Interviewer: The target is a CHAD domain-containing protein from Strongyloides.

Target sequence: MSALDPKKLNEKIVSLRKVIKKAKVHLFRHHSRAILKLKNSKNDANLPKIERLEEELNVIKNIKPDPLSKIALVNTKTKDELLTNLKGKTPEERVEAKLLFVPVFEKEIDKFREQYPKWYQEVPFFLQRFGMIAKERKVKASGKDVIVHN

Starting minibinder: MEFKLSEEIEKAMKKLLEKLKKKGIDKKLFKLFLDLITDEDVADDFDKEEIEEDIKEFFQMFEEALENN

Here is the predicted structure of the unmutated complex.
């Protein structure tokens, strides 16, 4: 019986760092190819798309792996659900959605879910504990009163 | 952590950069790629062979762009 625990979840998040770097390289190449193709067309109508893709390249470079791993590990939406409605999203949200479905990353999430079939309950439960510790540290550091609502 | 590319990859990189300059293609994209692949936070997790394969694929992308002018 394979039961997830905090140590095993953390080990997976750490191992995903290398996988995410590979996914970032893949997406970076894909975007770069699209940018070069659009620039070679020398069509000013493509300038807005070029600008958006260049903005996304900087986002790809700067995305931190551990937050992305947590998004991927709890995600229940399909590729179609996440990639069909990109126009209302920030550049960060668009890049995150695209990275989730790069094959090398998607495959590793599938392997994890095969190993831990109750992932949909266990992962959010353990991540909530991680998040509570992080919130406590931020509240203490800021000295901020957060009881304005509820 | 110190990362060093093979002599063959470095030579290919210099040749590609010369071709890009001749075509007036901005090297900012190439620099961003190098920053991504040599990021110190995750550089130790990759072996040299995987990094060199990624670099070769990136070179092929630029070569294709140069041929399609």
């Amino acid at each position: 019986m394979s039961a997830l625990d905090p140590k095993k979840l953390n080990e997976k998040i750490v191992s995903l760092r290398k996988v995410i770097k590979k996914a970032k390289v893949h997406l970076f190449r894909h975007h770069s190819r699209a940018i070069l193709k659009l620039k070679n067309s020398k069509n000013d109508a493509n300038l807005p798309k070029i600008e958006r893709l260049e903005e996304e390249l900087n986002v790809i470079k700067n995305i931190k792996p551990d937050p992305l791993s947590k998004i991927a590990l709890v995600n229940t939406k399909t590729k179609d659900e996440l990639l069909t409605n990109l126009k209302g999203k920030t550049p960060e949200e668009r890049v995150e959605a695209k990275l989730l479905f790069v094959p090398v990353f998607e495959k590793e999430i599938d392997k994890f879910r095969e190993q831990y079939p109750k992932w949909y309950q266990e992962v959010p439960f353990f991540l909530q504990r991680f998040g509570m510790i992080a919130k406590e540290r931020k509240v203490k550091a800021s000295g901020k009163d957060v009881i304005v609502h509820n | 952590m110190e990362f060093k590319l093979s002599e063959e990859i470095e030579k290919a990189m210099k040749k590609l950069l010369e071709k890009l300059k001749k075509k007036g293609i901005d090297k900012k994209l190439f620099k961003l790629f190098l920053d991504l692949i040599t990021d110190e936070d995750v550089a130790d997790d990759f072996d040299k062979e995987e990094i060199e394969e990624d670099i070769k694929e990136f070179f092929q992308m630029f070569e294709e762009a140069l041929e399609n002018n």

All structures and effects on binding here come from a computer model rather than from measurement.

The first mutant combines L32S and L36W in binder helix 2. Both leucines rest against target F28, with L32 also reaching target K61, and L36 reaching K24 and V25. What does the pair do to the predicted strength of the complex?

Designer: It strengthens it greatly, and this becomes the baseline. Binder S32 hydrogen-bonds to target K61, while W36 keeps the leucine's partners and adds K61. A broad ring plausibly suits the target's F28 and lysine stems, but the credit belongs to the pair.

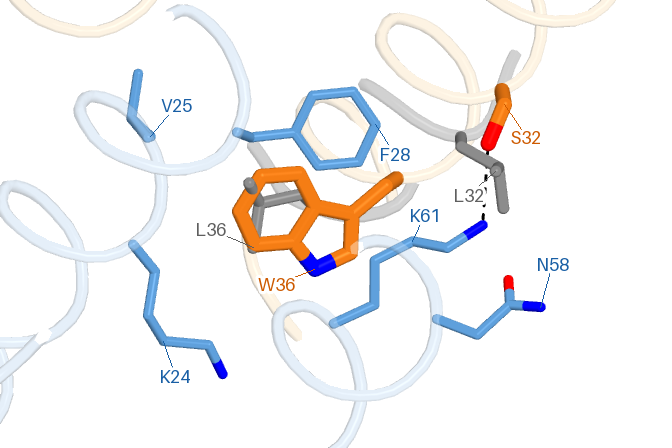
L32S and L36W near target K24, V25, F28 and K61, with old side chains gray, new ones orange and target residues blue. In every panel, a dashed line is a polar contact in that particular model; the discussion ignores those that don't recur across predictions.

Interviewer: S32W replaces that serine, the hydrogen-bond partner of target K61. In what direction, if any, does predicted binding move?

Designer: Downward, so the serine stays. The tryptophan meets target F28 and L57 but gives up the hydrogen bond. A small polar residue may fit better beside binder W36.

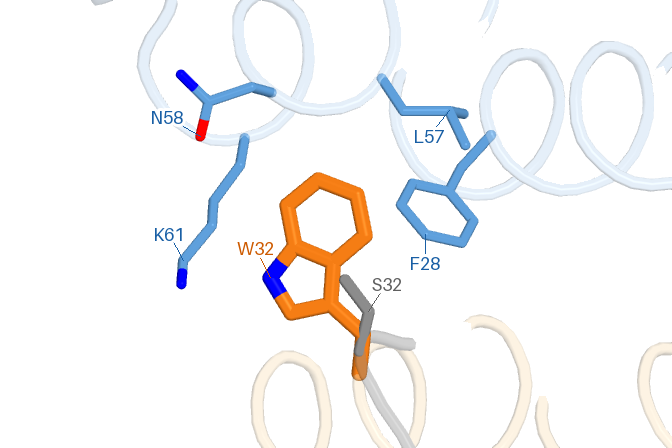
S32W with target F28, L57, N58 and K61.

Interviewer: D26K changes a binder loop aspartate that forms a salt bridge with target K39. I need a binder at least as good as the baseline. Is this one predicted to clear that bar?

Designer: No, it falls far short, and the model cannot place it reliably. Swapping an attraction for two neighboring positive charges is a likely cause.

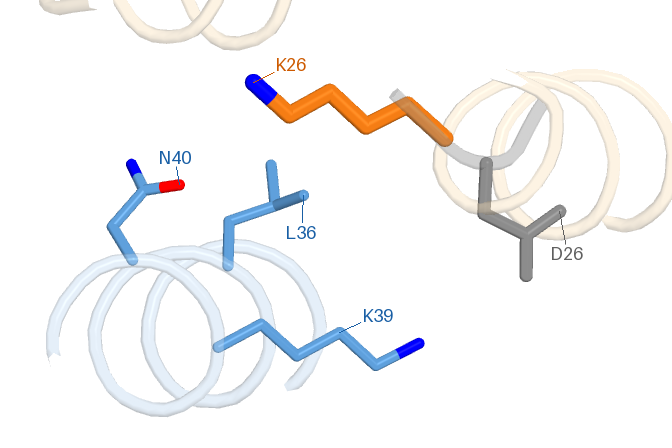
D26K with target L36, K39 and N40.

Interviewer: In binder helix 4, M61 lies against target S32 and R33. What does M61W do to the modelled complex?

Designer: It weakens it severely, leaving no trustworthy arrangement to inspect. Perhaps a flexible methionine fits against the target helix where a rigid double ring cannot.

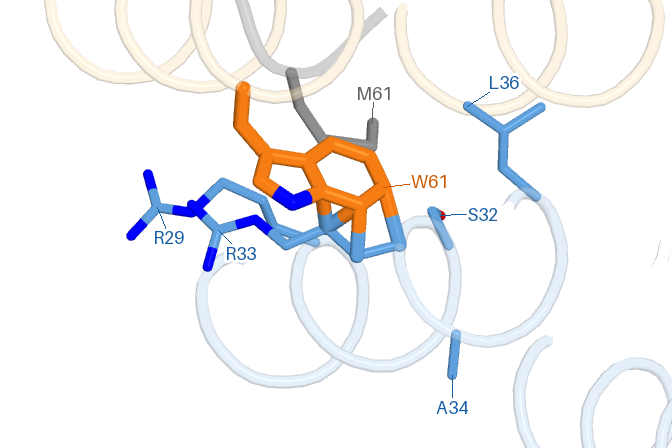
M61W with target R29, S32, R33 and L36.

Interviewer: N69F alters the binder's last residue, which touches target N40. Which way, if any, is binding expected to go?

Designer: Up, and this is the new baseline. F69 reaches target L36 as well as N40, and binder N68 gains a backbone hydrogen bond to N40. Covering the hydrophobic leucine probably outweighs the loss of a salt bridge between binder E50 and target K22.

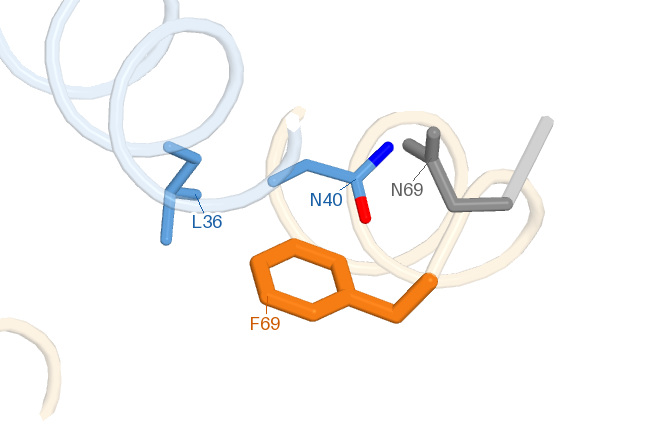
N69F with target L36 and N40.

Interviewer: D45, in binder helix 3, only grazes target K18. Does D45E at least equal the baseline in the predictions?

Designer: Yes, it roughly matches it, and the baseline stays. The glutamate finds no lasting partner, so the extra length seems to buy nothing.

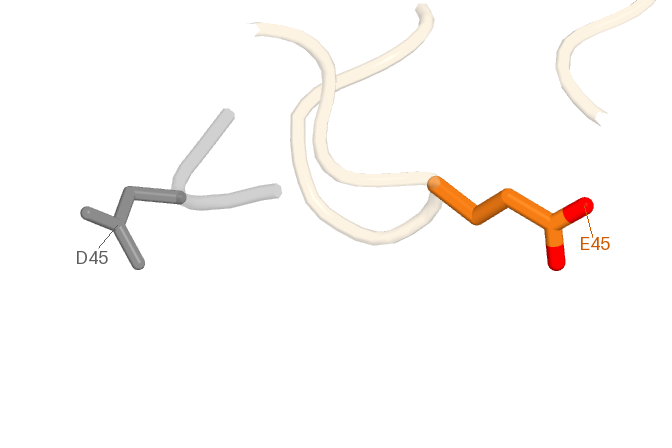
D45E, with the old binder laid onto the new pose and no target residue close enough to draw.

Interviewer: E57, in binder helix 4, lies along target R29 and forms a salt bridge with it. How does E57V affect predicted strength?

Designer: It weakens the complex sharply, and no convincing binding mode emerges. Valine cannot pair with the arginine's charge and is less comfortable in a helix. Either could contribute.

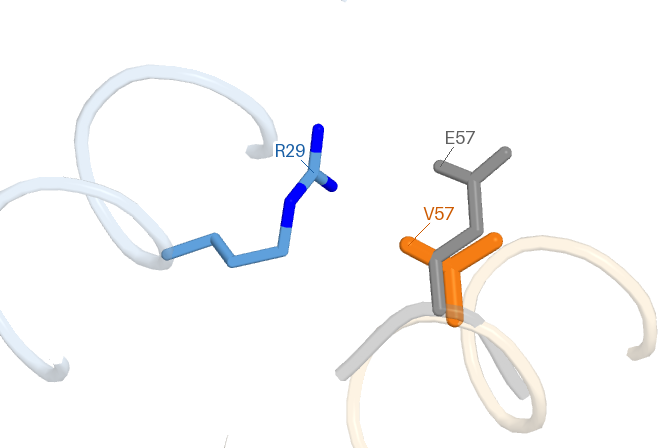
E57V with target R29, the variant laid onto the earlier design's pose.

Interviewer: The next mutant has D26V and F33L. Binder D26 now just brushes target K39, while F33, in helix 2, sits against target V25 and F28. Where does modelled binding go?

Designer: Far downward, with the binder's placement uncertain. Losing the acid, the aromatic ring or both could be responsible. Both mutants lacking D26 fare badly, so I can't single out F33L.

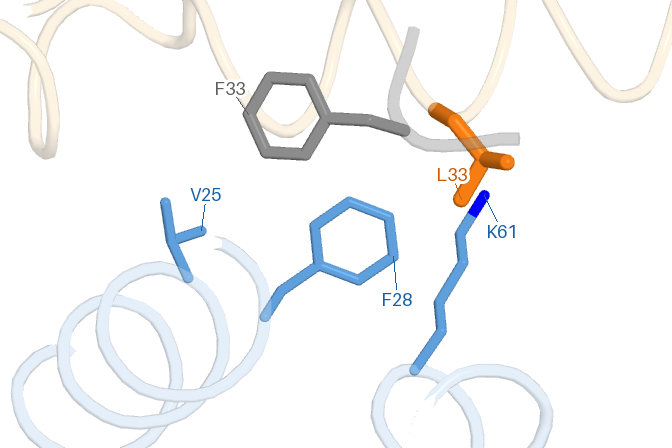
F33L with target V25, F28 and K61.

Interviewer: I51, in binder helix 4, makes only glancing contact with target K21. Is I51L predicted to hold the baseline's level?

Designer: No, it falls short. The leucine has no consistent target contact, and others shift: binder L29 leaves target F28 and F33 leaves V25, while F46 gains V25. The changed shape may disturb the binder's own packing, though that is a guess.

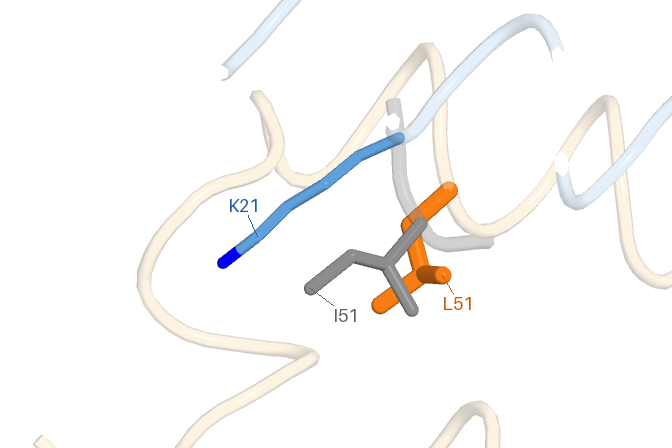
I51L with target K21.

Interviewer: Now F46Q with E50N. Binder F46, in a loop, leans on target K18 and K21, and E50, in helix 4, skims K18 and K22. What happens to the computed strength?

Designer: Nothing notable, and neither is kept. Neither new residue stays in touch with the target, which suggests the original contacts contribute little in this baseline.

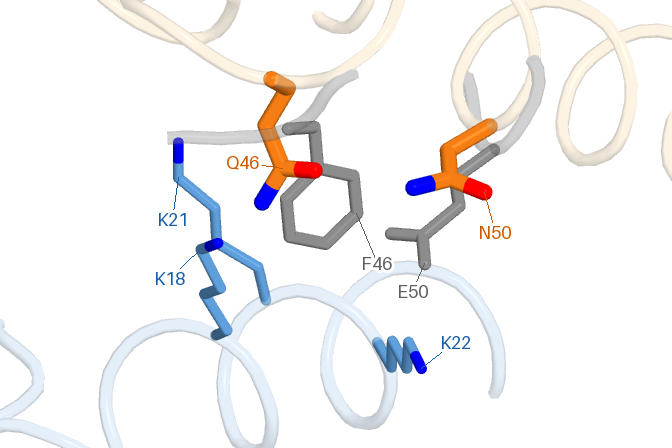
F46Q and E50N with target K18, K21 and K22.

Interviewer: V42, in binder helix 3, touches target K21 and hydrogen-bonds to it through the backbone. Does V42M shift predicted binding?

Designer: Yes, upward, making it the baseline. M42 still touches target K21, though without the hydrogen bond. Around that lysine, binder D41 gains a backbone hydrogen bond, D44 a salt bridge and D45 a close contact. Methionine may let this acidic helix settle more favorably there.

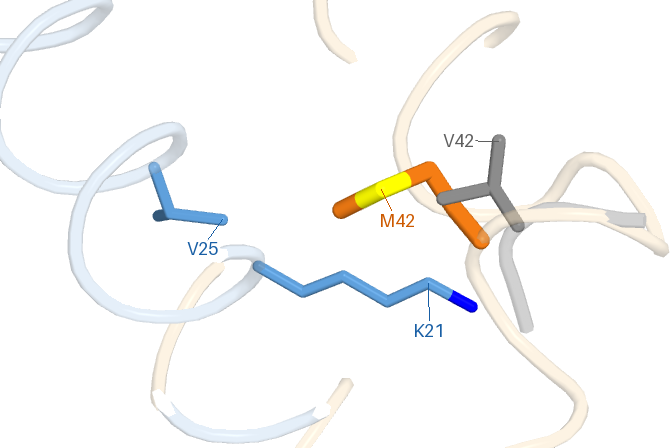
V42M with target K21 and V25.

Interviewer: Binder F46 now lies across target K18, K21 and K22. Is F46L expected to be at least as good?

Designer: Yes, about equal, so F46 stays. Leucine touches the same lysines while nearby salt bridges rearrange. An aromatic ring appears unnecessary here.

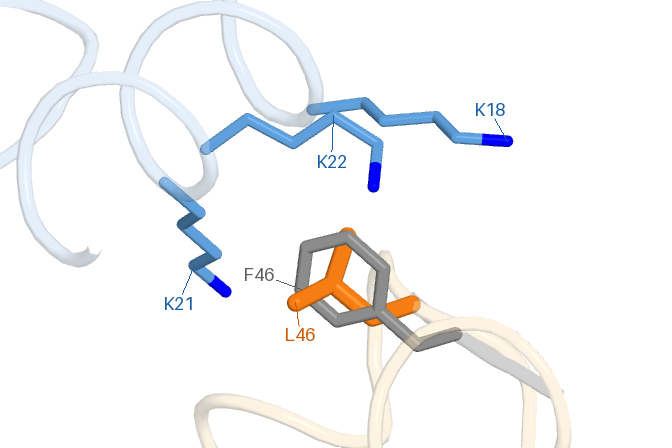
F46L with target K18, K21 and K22.

Interviewer: Binder D45 now contacts target K21 and forms a salt bridge with it. What does D45Y do to the predicted complex?

Designer: It leaves its strength about the same, and isn't adopted. Tyrosine spreads over target R17, K18 and K21, and binder D41 takes over the charge pairing with K21 from D44 and D45. That exchange may explain the tolerance.

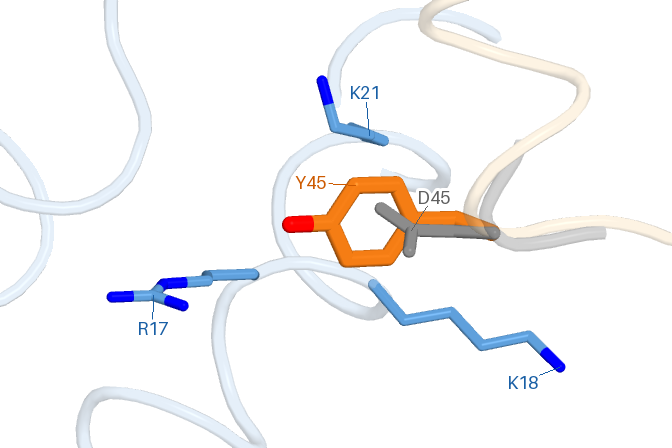
D45Y with target R17, K18 and K21.

Interviewer: Take D44E with F62M. Binder D44, in helix 3, forms a salt bridge with target K21, and F62, in helix 4, meets target L36. In what direction, if any, does computed binding move?

Designer: Upward, and both enter the baseline. E44 hardly reaches target K21, but binder D41 gains a salt bridge to it. M62 remains against target L36, and binder I37 picks up target V25. The fit may be subtly better, but the contacts don't reveal which mutation helps.

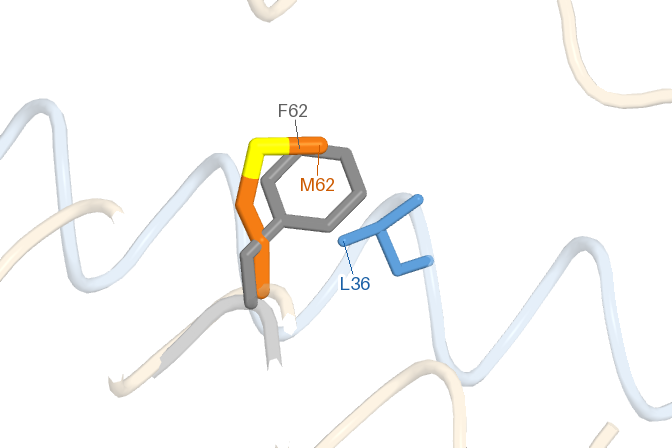
F62M with target L36.

Interviewer: Next come K21D and A65E. The binder's own K21, in helix 1, has no regular target partner, and A65, in helix 4, touches target L36. Does this mutant meet the bar in the model?

Designer: Yes, it about matches the baseline, without replacing it. Binder D21 stays out of the interface. E65 touches target R33, L36 and K37, and both it and binder E64 form salt bridges with R33.

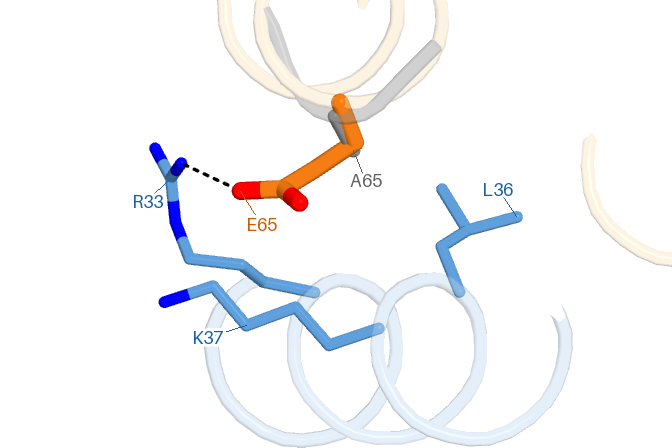
A65E from the double mutant, with target R33, L36 and K37.

Interviewer: And A65E alone, replacing that alanine beside target L36? What does it do to predicted strength?

Designer: Nothing notable, so A65 stays. The same new contacts appear, suggesting K21D masks no benefit. Surface salt bridges may only repay the cost of pulling their charges away from water.

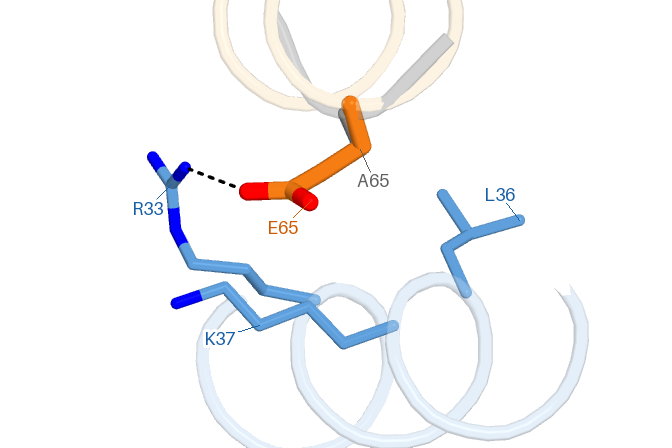
A65E alone, with target R33, L36 and K37.

Interviewer: Consider K27A with N68K. Binder K27, in a loop, keeps no stable hold on the target, while N68, in helix 4, makes a backbone hydrogen bond to target N40. Which way, if any, does predicted binding move?

Designer: Downward, so neither is kept. Binder A27 remains uninvolved, K68 loses the hydrogen bond and scarcely meets N40, and F69 slips off target L36. A loosened binder tail is a plausible cause, though K27A could also contribute.

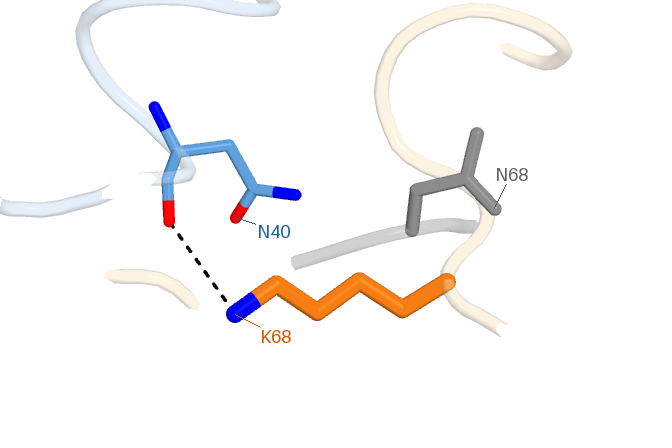
N68K with target N40.

Interviewer: Which design comes out best overall?

Designer: The one carrying L32S, L36W, V42M, D44E, F62M and N69F. It is predicted to bind far better than the starting design, and the model is confident in its interface.

Its sequence: MEFKLSEEIEKAMKKLLEKLKKKGIDKKLFKSFLDWITDEDMAEDFDKEEIEEDIKEFFQMMEEALENF

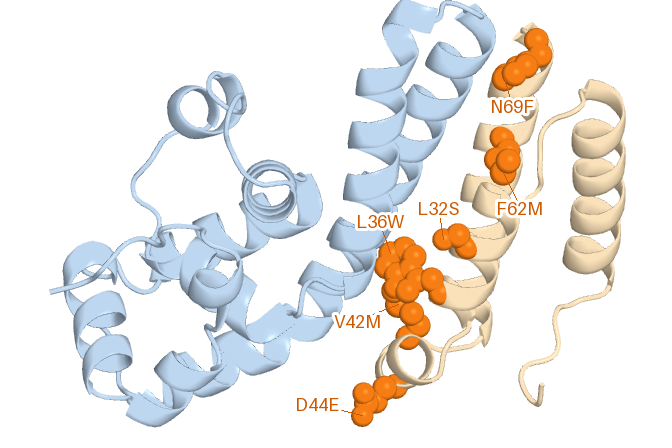
The whole final complex, with the target pale blue, the binder pale orange and side chains that differ from the start as orange spheres.

Interviewer: So what does this target want from a binder?

Designer: The predictions favor hydrophobic cover for its exposed helical surface, with acids beside selected positive residues. Around target V25 and F28, that cover comes from binder L29, F33, W36, I37 and F58. The large ring at binder position 36 does well together with a small serine at 32 that hydrogen-bonds to target K61.

Further along, the model favors a flexible methionine at binder position 61, against target S32 and R33. Target L36 is covered by binder M62 and F69, with N68 holding target N40 alongside. Binder E57 is best kept acidic for target R29, and D26 is best kept too. At target K21, the preferred arrangement is binder M42 among acidic neighbors.

The predictions argue against tryptophan at binder positions 32 or 61, lysine at 26, valine at 57 and leucine at 51, and they counsel caution over disturbing F33 or N68. Binder positions 45, 46 and 65 tolerate the changes tried, but extra contacts or salt bridges there bring no notable predicted gain.